The starting design, a 113-residue nanobody, sat against a mostly helical face of a DUF3223 domain-containing protein from Pseudomonadota. Every structure and binding effect described here came from prediction, not measurement. Residues were numbered sequentially along each chain, without an antibody numbering scheme.

Target sequence (possibly one domain of the protein): MAKKVTVKSGTVYTTLGAAQAYFDALREGTAIEGKLSDPDRSDVLDIYHRYCQLDSWAGEVKDTVDVVAVWDNRQRGRGQYAQTKTFAVVSESGERSIFSIGKALAKIAV

Starting binder: QVQLQESGGGLVQAGGSLRLSCAASGNTDGIYVMGWYRQAPGKEREFVAAISIGGRAFYADSVKGRFTISRDNAKNTVYLQMNSLKPEDTAVYYCASIGIGYWGQGTQVTVSS

Here is the predicted structure of the unmutated complex.
């Protein structure tokens, strides 16, 4: 009935909301330009790649090694205009890709 | 159906300390993260601190080093120890089951200069 989220470290969140609560707190508690440590880093990288595969996202950055918190300053047409903290995955070459952890979790929940 | 009850707010001089408590009652089985948000007049509600059921703490940059969140799992209670308080910390502090949508009614913290 309730969809679950399982992450690479083995934690099973019994609801989508539980998973979103953890990763929202993680994001808000990570300093801008701060890097995640394992197991959170590995979990978030795995979530990103699972999300990209399920959502058919053509811009997936593949050789990811880090996750950082950044400001998302992009304007959007839907009320997400302001400076918001978000995660970005970082490749070995330094390429970054911003993504919504909340949307990613919703997509991978089963 | 979870009820969250805050206590410990009040008036304190700058540099002082307060300890907030939040007791959760009801069916708490689905609550993995509890914490605190605050809202000052004319500002949006902002994250302050959170603690997972496993004891891992998270803090906003503005409170790191001054605030400490803790929990007593036997009492289903979280605490926010607030030291070195500043007038900028003045706000209504809300306990929350973060991500699930249960909120307390809020407790006022006022820090006078």
């Amino acid at each position: 009935m309730a969809k679950k989220v399982t992450v690479k470290s083995g934690t099973v969140y019994t609801t989508l909301g539980a998973a979103q609560a953890y990763f929202d707190a993680l994001r808000e508690g990570t300093a801008i330009e701060g890097k995640l440590s394992d197991p959170d880093r590995s979990d978030v990288l795995d979530i990103y790649h699972r999300y990209c595969q399920l959502d058919s996202w053509a811009g997936e950055v593949k050789d990811t090694v880090d996750v950082v918190a950044v400001w998302d300053n992009r304007q959007r047409g839907r009320g997400q205009y302001a400076q918001t903290k978000t995660f970005a995955v970082v490749s070995e070459s330094g390429e970054r890709s911003i993504f919504s952890i909340g949307k990613a979790l919703a997509k991978i929940a089963v | 159906q979870v009820q969250l009850q805050e206590s410990g707010g009040g008036l304190v001089q700058a540099g002082g300390s307060l300890r907030l408590s939040c007791a959760a009652s009801g069916n708490t089985d689905g609550i993995y993260v509890m914490g605190w948000y605050r809202q000052a007049p004319g500002k949006e509600r902002e994250f302050v601190a959170a603690i997972s059921i496993g004891g891992r703490a998270f803090y906003a940059d503005s409170v790191k080093g001054r605030f400490t969140i803790s929990r007593d799992n036997a009492k289903n209670t979280v605490y926010l120890q607030m030291n070195s308080l500043k007038p900028e910390d003045t706000a209504v502090y809300y306990c929350a089951s973060i991500g699930i949508g249960y909120w307390g009614q809020g407790t006022q913290v006022t820090v006078s200069s």

In CDR1, Tyr32 rested on target Ala18 and Val33 on target Ala21 and Tyr22. In CDR2, Arg56 hydrogen-bonded to target Tyr22 and formed a salt bridge with Asp40, while Phe58 covered target Tyr22, Ala25 and Leu26. Ile98 in CDR3 met target Ala21. From the framework, Phe47 lay against target Glu28, Asp61 against target Ala31, and Lys64 hydrogen-bonded to the backbone of target Gly29. Each mutant was built from, and compared with, the best design so far, called the template.

Carrying Arg56→Lys and Phe58→Leu, the first mutant was predicted to bind far worse than the start. No reliable binding arrangement emerged. Both original side chains had engaged target Tyr22, so replacing the guanidinium group and the aromatic ring together may have unsettled that site.

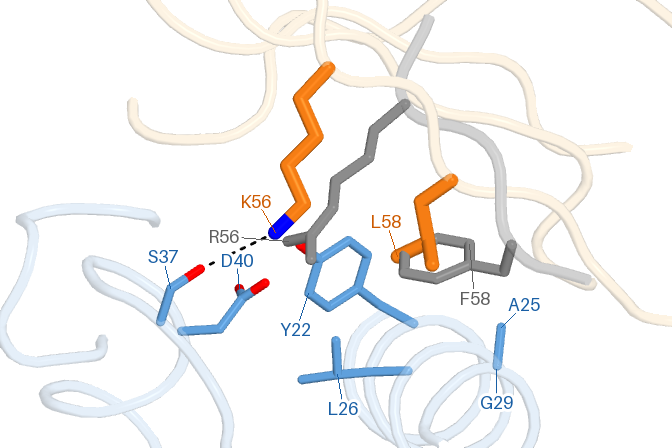
Binder edits Arg56→Lys and Phe58→Leu with target Tyr22, Ala25, Leu26 and Asp40, with old side chains gray, new ones orange and target residues blue. Dashes in these pictures mark polar contacts in a single prediction; some don't hold up in repeat predictions, and the text doesn't count them.

For Val33→Pro with Tyr59→Phe, the computed consequence was a large loss, with the binder's position left uncertain. Val33 had fitted against target Ala21 and Tyr22, whereas Tyr59 in CDR2 only grazed target Glu28 and Gly29. Proline could have distorted the CDR1 backbone, although the edits were not separated.

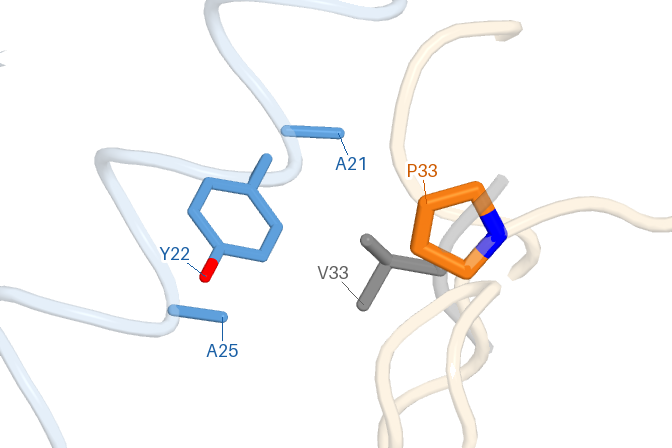
Val33→Pro, overlaid on the template's pose, with target Ala21, Tyr22 and Ala25.

When the binder carried Gly54→Glu, Arg56→Lys and Phe58→Leu, its predicted affinity rose. Lys56 kept the bonds to target Tyr22 and Asp40 and also lay along Tyr22, while Leu58 covered the same patch as phenylalanine had. Binder Phe47 gained contact with target Gly29, and Ile98 with target Ala25. Only Glu54 distinguished this mutant from the first, yet it merely brushed target Val12, so its contacts did not explain the difference. All three edits entered the template.

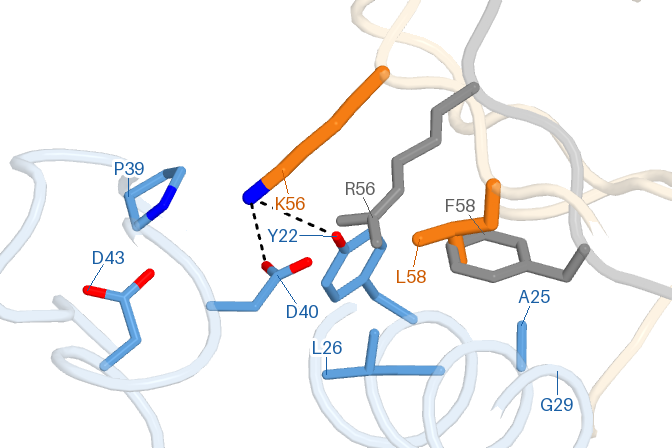
Arg56→Lys and Phe58→Leu with target Tyr22, Ala25, Leu26 and Asp40.

With Tyr32→Asn, modelled recognition of the target deteriorated sharply, and no dependable complex was found. In the template, the binder's ring spanned target Tyr13, on a strand, and Ala18, on the helix. A short, polar amide probably could not cover this largely nonpolar surface.

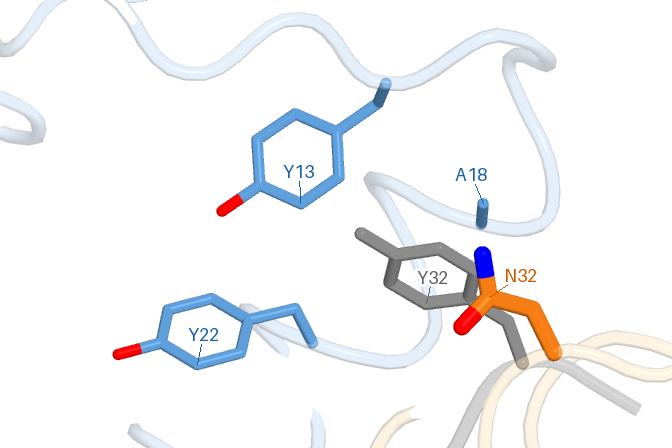
Tyr32→Asn with target Tyr13, Ala18 and Tyr22.

Our calculations indicated that Tyr32→Glu with Val33→Ile strongly disfavored complex formation, leaving the docking unresolved. Glutamate put a charge where the ring had met target Tyr13 and Ala18, and isoleucine added bulk beside target Ala21 and Tyr22. Either could have been responsible.

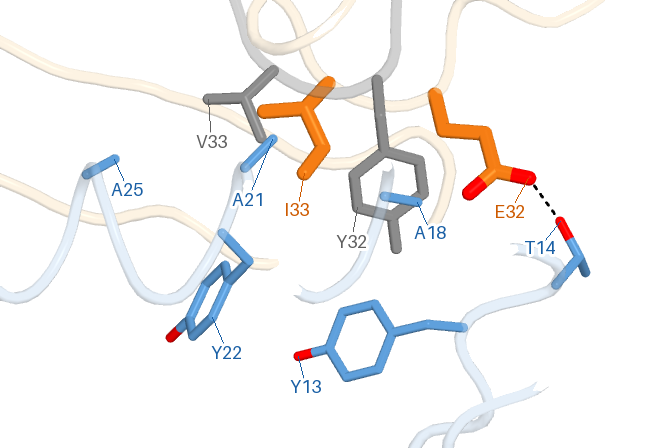
Tyr32→Glu and Val33→Ile with target Tyr13, Ala18, Ala21 and Tyr22.

Carrying Tyr32→Phe, Ala50→Tyr and Gly99→Val, the binder was expected to bind far worse than the template, and it could not be placed reliably. Ala50 in CDR2 and Gly99 in CDR3 had lightly touched target Ala25 and Ala21, respectively, so larger side chains may have crowded the helix. The cost of losing the Tyr32 hydroxyl alone remained unknown.

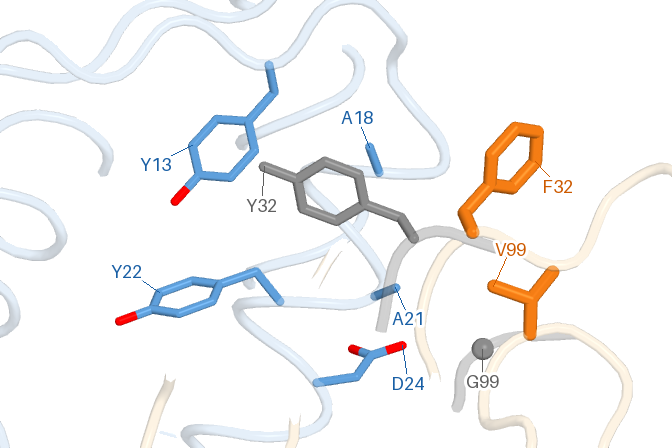
Tyr32→Phe and Gly99→Val with target Tyr13, Ala18, Ala21 and Asp24.

For Ala50→Pro with Leu58→Tyr, the predicted result was a steep loss of binding, without a well-defined complex. Proline removed a backbone hydrogen-bond donor from the binder near target Ala25. Tyrosine brought a hydroxyl to the greasy patch of target Tyr22, Ala25 and Leu26. Both were plausible liabilities.

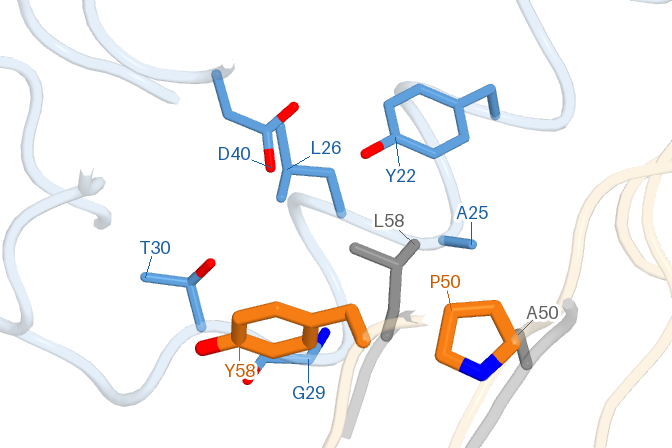
Ala50→Pro and Leu58→Tyr, overlaid on the template's pose, with target Tyr22, Ala25 and Leu26.

When the binder carried Tyr32→Asp and Glu54→Asp, its computed affinity fell steeply and its orientation became uncertain. Aspartate at position 32 offered a small charged group in place of the ring against target Tyr13 and Ala18. The shortening at position 54, near target Val12, may also have contributed.

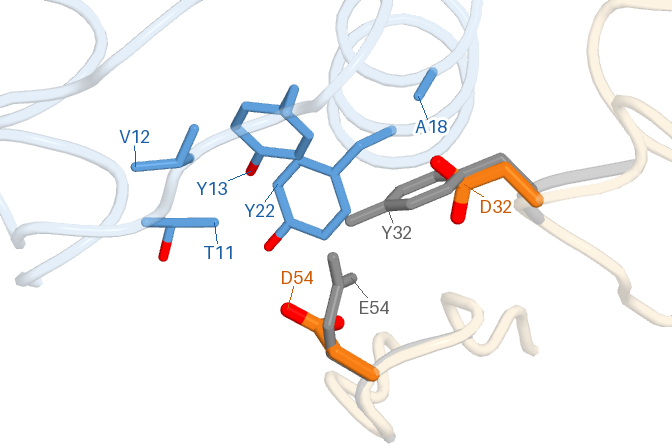
Tyr32→Asp and Glu54→Asp, overlaid on the template's pose, with target Val12, Tyr13 and Ala18.

With Leu58→Phe and Ile100→Gly, predicted recognition improved. The restored phenylalanine met the same target residues as leucine, Tyr22, Ala25 and Leu26, perhaps covering them more fully, while binder Val33 lost contact with Tyr22. Position 100 in CDR3 had no lasting contact in either form, but an indirect effect on the loop could not be excluded. Both edits were carried forward.

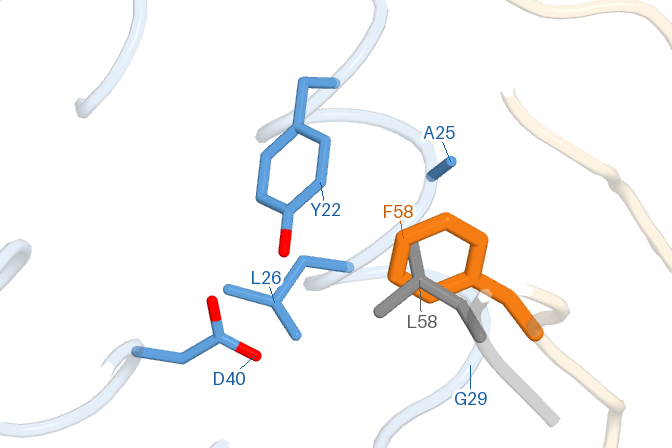
Leu58→Phe with target Tyr22, Ala25 and Leu26.

The calculations indicated that Phe58→Leu with Ile98→Val strongly disfavored the complex. Leu58 still reached target Tyr22, Ala25 and Leu26. Val98 settled against target Ala21 and Ala25, where isoleucine had only skimmed those residues and Asp24. Two smaller side chains may have buried less surface, but the contacts did not account for so large a loss.

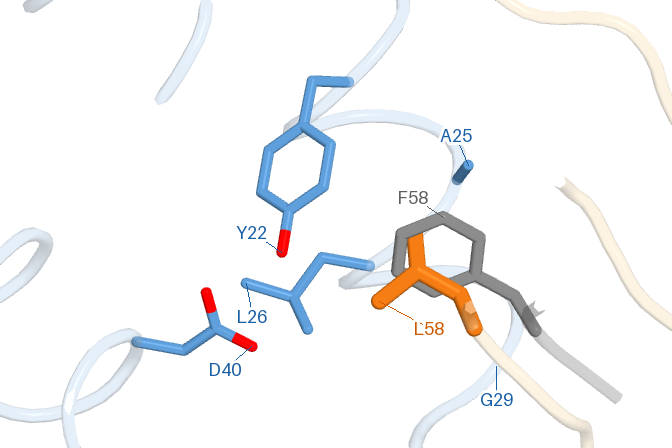
Phe58→Leu with target Tyr22, Ala25 and Leu26.

Carrying Tyr32→Leu and Tyr59→His, the binder was predicted to bind far more weakly, and it adopted no clear position. Tyr32 now touched target Tyr22 as well as Tyr13 and Ala18, whereas Tyr59 only grazed target Gly29. This suggested that hydrophobicity alone could not replace the ring at position 32, though histidine may have shared the blame.

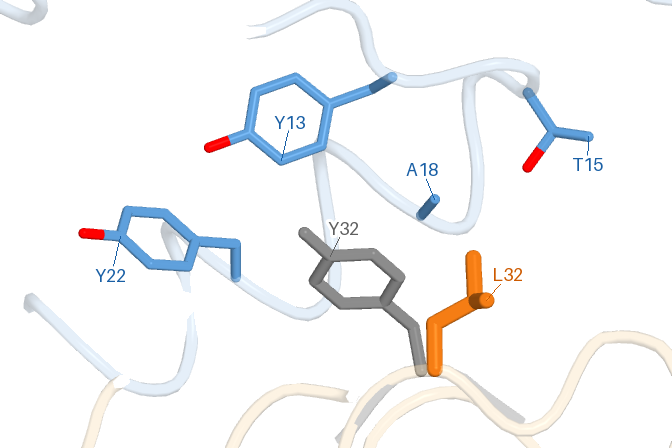
Tyr32→Leu with target Tyr13, Ala18 and Tyr22.

For Tyr32→Asn, repeated on the newer template, the computed effect was a loss. This time the complex was well defined. Asn32 lay against target Ala18 and hydrogen-bonded to its backbone, but reached neither Tyr13 nor Tyr22. The new hydrogen bond apparently did not repay the loss of aromatic contact.

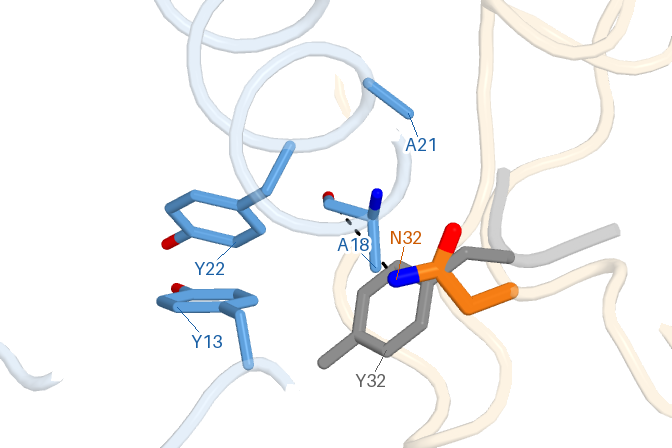
Tyr32→Asn with target Tyr13, Ala18, Ala21 and Tyr22.

When the binder carried Tyr59→Arg and Ile98→Pro, its predicted affinity held about steady. Arg59 brushed target Glu28 and Gly29, Pro98 lost touch with the helix, and the binder shifted. Its Tyr32 gained a hydrogen bond to the backbone of target Val12 and its Phe47 met target Ala25, while Lys56 let go of target Tyr22. These changes seemed to cancel, and the template was retained.

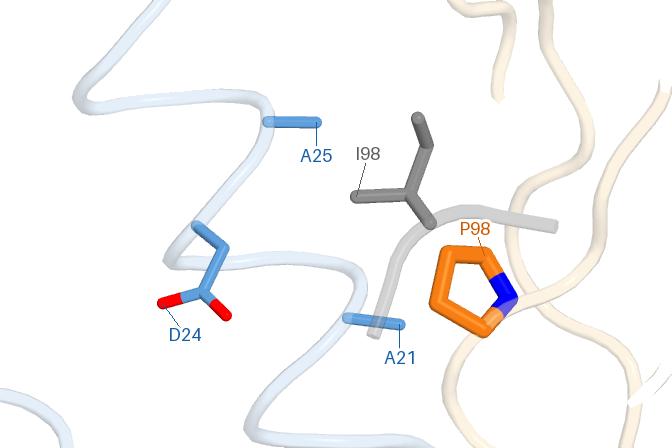
Ile98→Pro with target Ala21, Asp24 and Ala25.

With Ser52→Thr, modelled recognition improved. The CDR2 serine had made no consistent contact, whereas threonine leaned against target Tyr22. Its extra methyl group probably filled a small gap beside the ring while preserving the hydroxyl. This single edit joined the template.

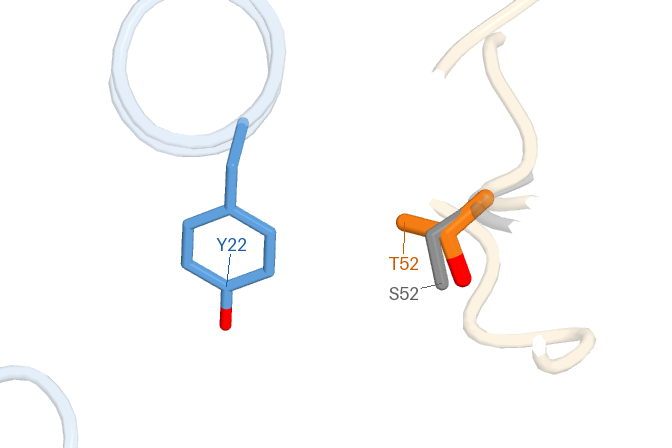
Ser52→Thr with target Tyr22.

Our calculations indicated that Lys56→Arg with Tyr59→Phe disfavored complex formation. Arginine kept the hydrogen bond to target Tyr22 and the salt bridge with Asp40, but lacked lysine's close fit along Tyr22. Phe59 still grazed target Gly29, though no longer Glu28. Either small loss might have mattered.

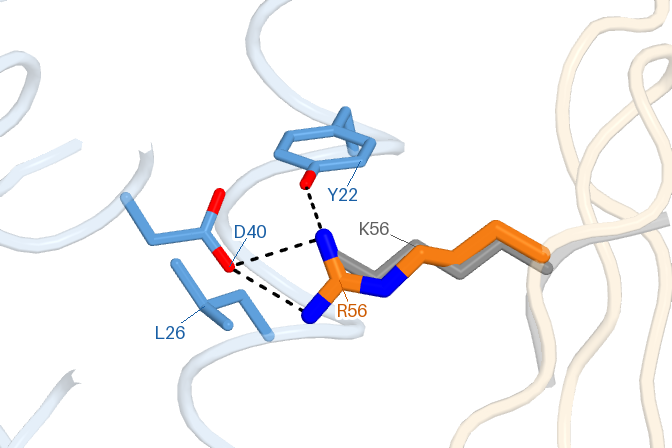
Lys56→Arg with target Tyr22, Leu26 and Asp40.

Carrying Tyr32→Gln, Val33→Thr and Gly99→Asn, the binder was expected to bind far worse, and no trustworthy complex resulted. The CDR1 edits set polar groups against target Tyr13, Ala18, Tyr22 and Ala21, where they would probably shed water for little return. Gly99 had made no stable contact, and the role of its replacement was unclear.

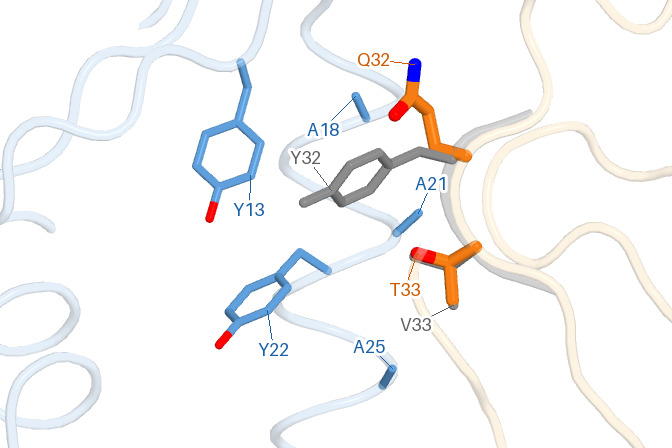
Tyr32→Gln and Val33→Thr, overlaid on the template's pose, with target Tyr13, Ala18, Ala21 and Tyr22.

For Phe58→Met, Ile98→Gly and Gly99→Arg together, the predicted consequence was a large loss, with the binding mode undetermined. A flexible chain replaced the ring over target Tyr22, Ala25 and Leu26. CDR3 also lost its side chain near target Ala21, Asp24 and Ala25 and acquired a bulky positive one. No single cause could be assigned.

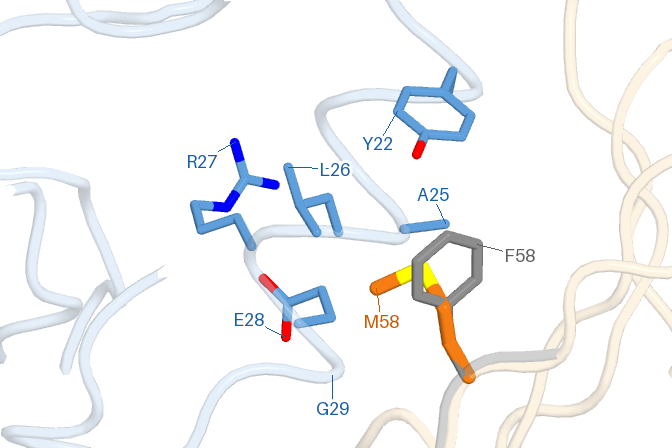
Phe58→Met, overlaid on the template's pose, with target Tyr22, Ala25 and Leu26.

When the binder carried Ile98→Met and Gly99→Glu, its computed affinity rose. Methionine lay firmly across target Ala21, Asp24 and Ala25, which isoleucine had only skimmed, and glutamate reached target Gly17 without forming a salt bridge. Long side chains, unbranched near the backbone, seemed to suit a helix face lined with small residues. Their separate contributions were unknown, and both were kept.

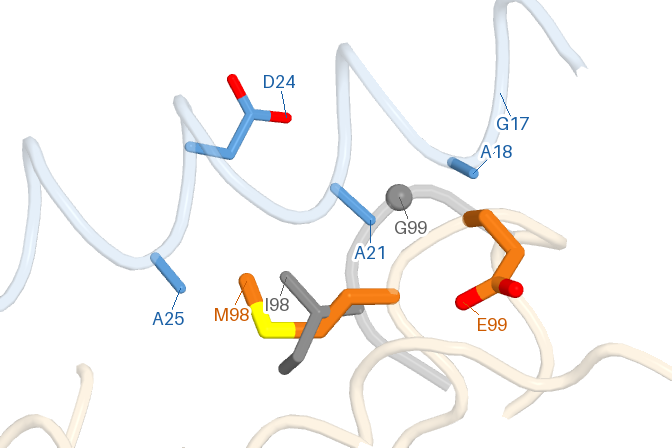
Ile98→Met and Gly99→Glu with target Gly17, Ala21, Asp24 and Ala25.

With Lys56→Arg, Met98→Ile and Glu99→Gly, predicted recognition deteriorated markedly. Arg56 preserved the bonds to target Tyr22 and Asp40, but Ile98 only brushed target Ala21 and Asp24, and Gly99 no longer reached target Gly17. Binder Tyr32 also lost target Tyr13 and Tyr22. The thinner coverage by both CDR1 and CDR3 probably contributed, and the template stood.

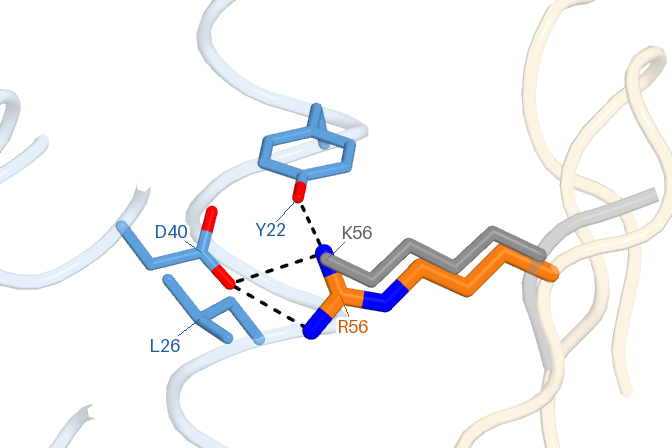
Lys56→Arg with target Tyr22, Leu26 and Asp40.

The best design overall was therefore the mutant that introduced Met98 and Glu99. It differed from the start by Ser52→Thr, Gly54→Glu, Arg56→Lys, Ile98→Met, Gly99→Glu and Ile100→Gly, with position 58 back at phenylalanine. Its interface was modelled with confidence, and it was predicted to bind far better than the start.

Final binder: QVQLQESGGGLVQAGGSLRLSCAASGNTDGIYVMGWYRQAPGKEREFVAAITIEGKAFYADSVKGRFTISRDNAKNTVYLQMNSLKPEDTAVYYCASMEGGYWGQGTQVTVSS

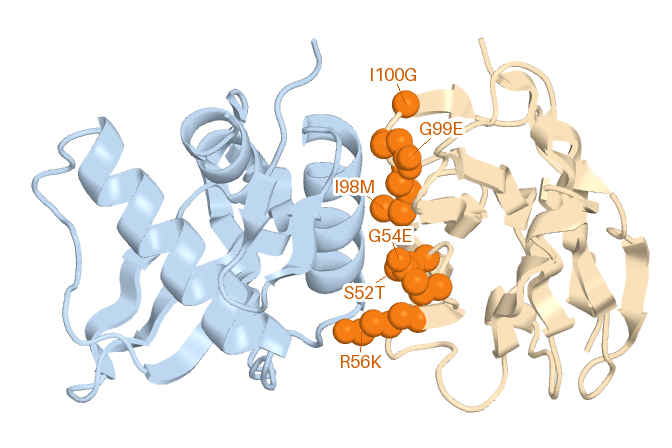
The whole final complex, with the target pale blue, the binder pale orange and side chains that differ from the start shown as orange spheres.

Overall, the predictions favored broad, mostly nonpolar coverage of the target helix from Gly17 to Leu26, centered on Tyr22. On the binder, this meant tyrosine at position 32 to span target Tyr13, Ala18 and Tyr22, valine at 33 against Ala21, and threonine at 52 beside Tyr22. Phenylalanine at 58 covered target Tyr22, Ala25 and Leu26, although leucine served in one background. Position 56 supplied a positive group for target Asp40 and a hydrogen bond to Tyr22, with lysine present in every improved design. In CDR3, the favored pair was Met98 across target Ala21, Asp24 and Ala25 and Glu99 against Gly17. Binder Phe47 and Asp61 held the edge at target Glu28 and Ala31. Glu54 and Gly100 were also part of the favored design, for reasons their contacts did not reveal.

The predictions argued most consistently against replacing binder Tyr32, especially with a short polar or acidic residue. Every mutant altered at binder position 33 or 50, and every return to arginine at 56, also had weaker predicted binding, although those edits always came with others and could not be blamed individually.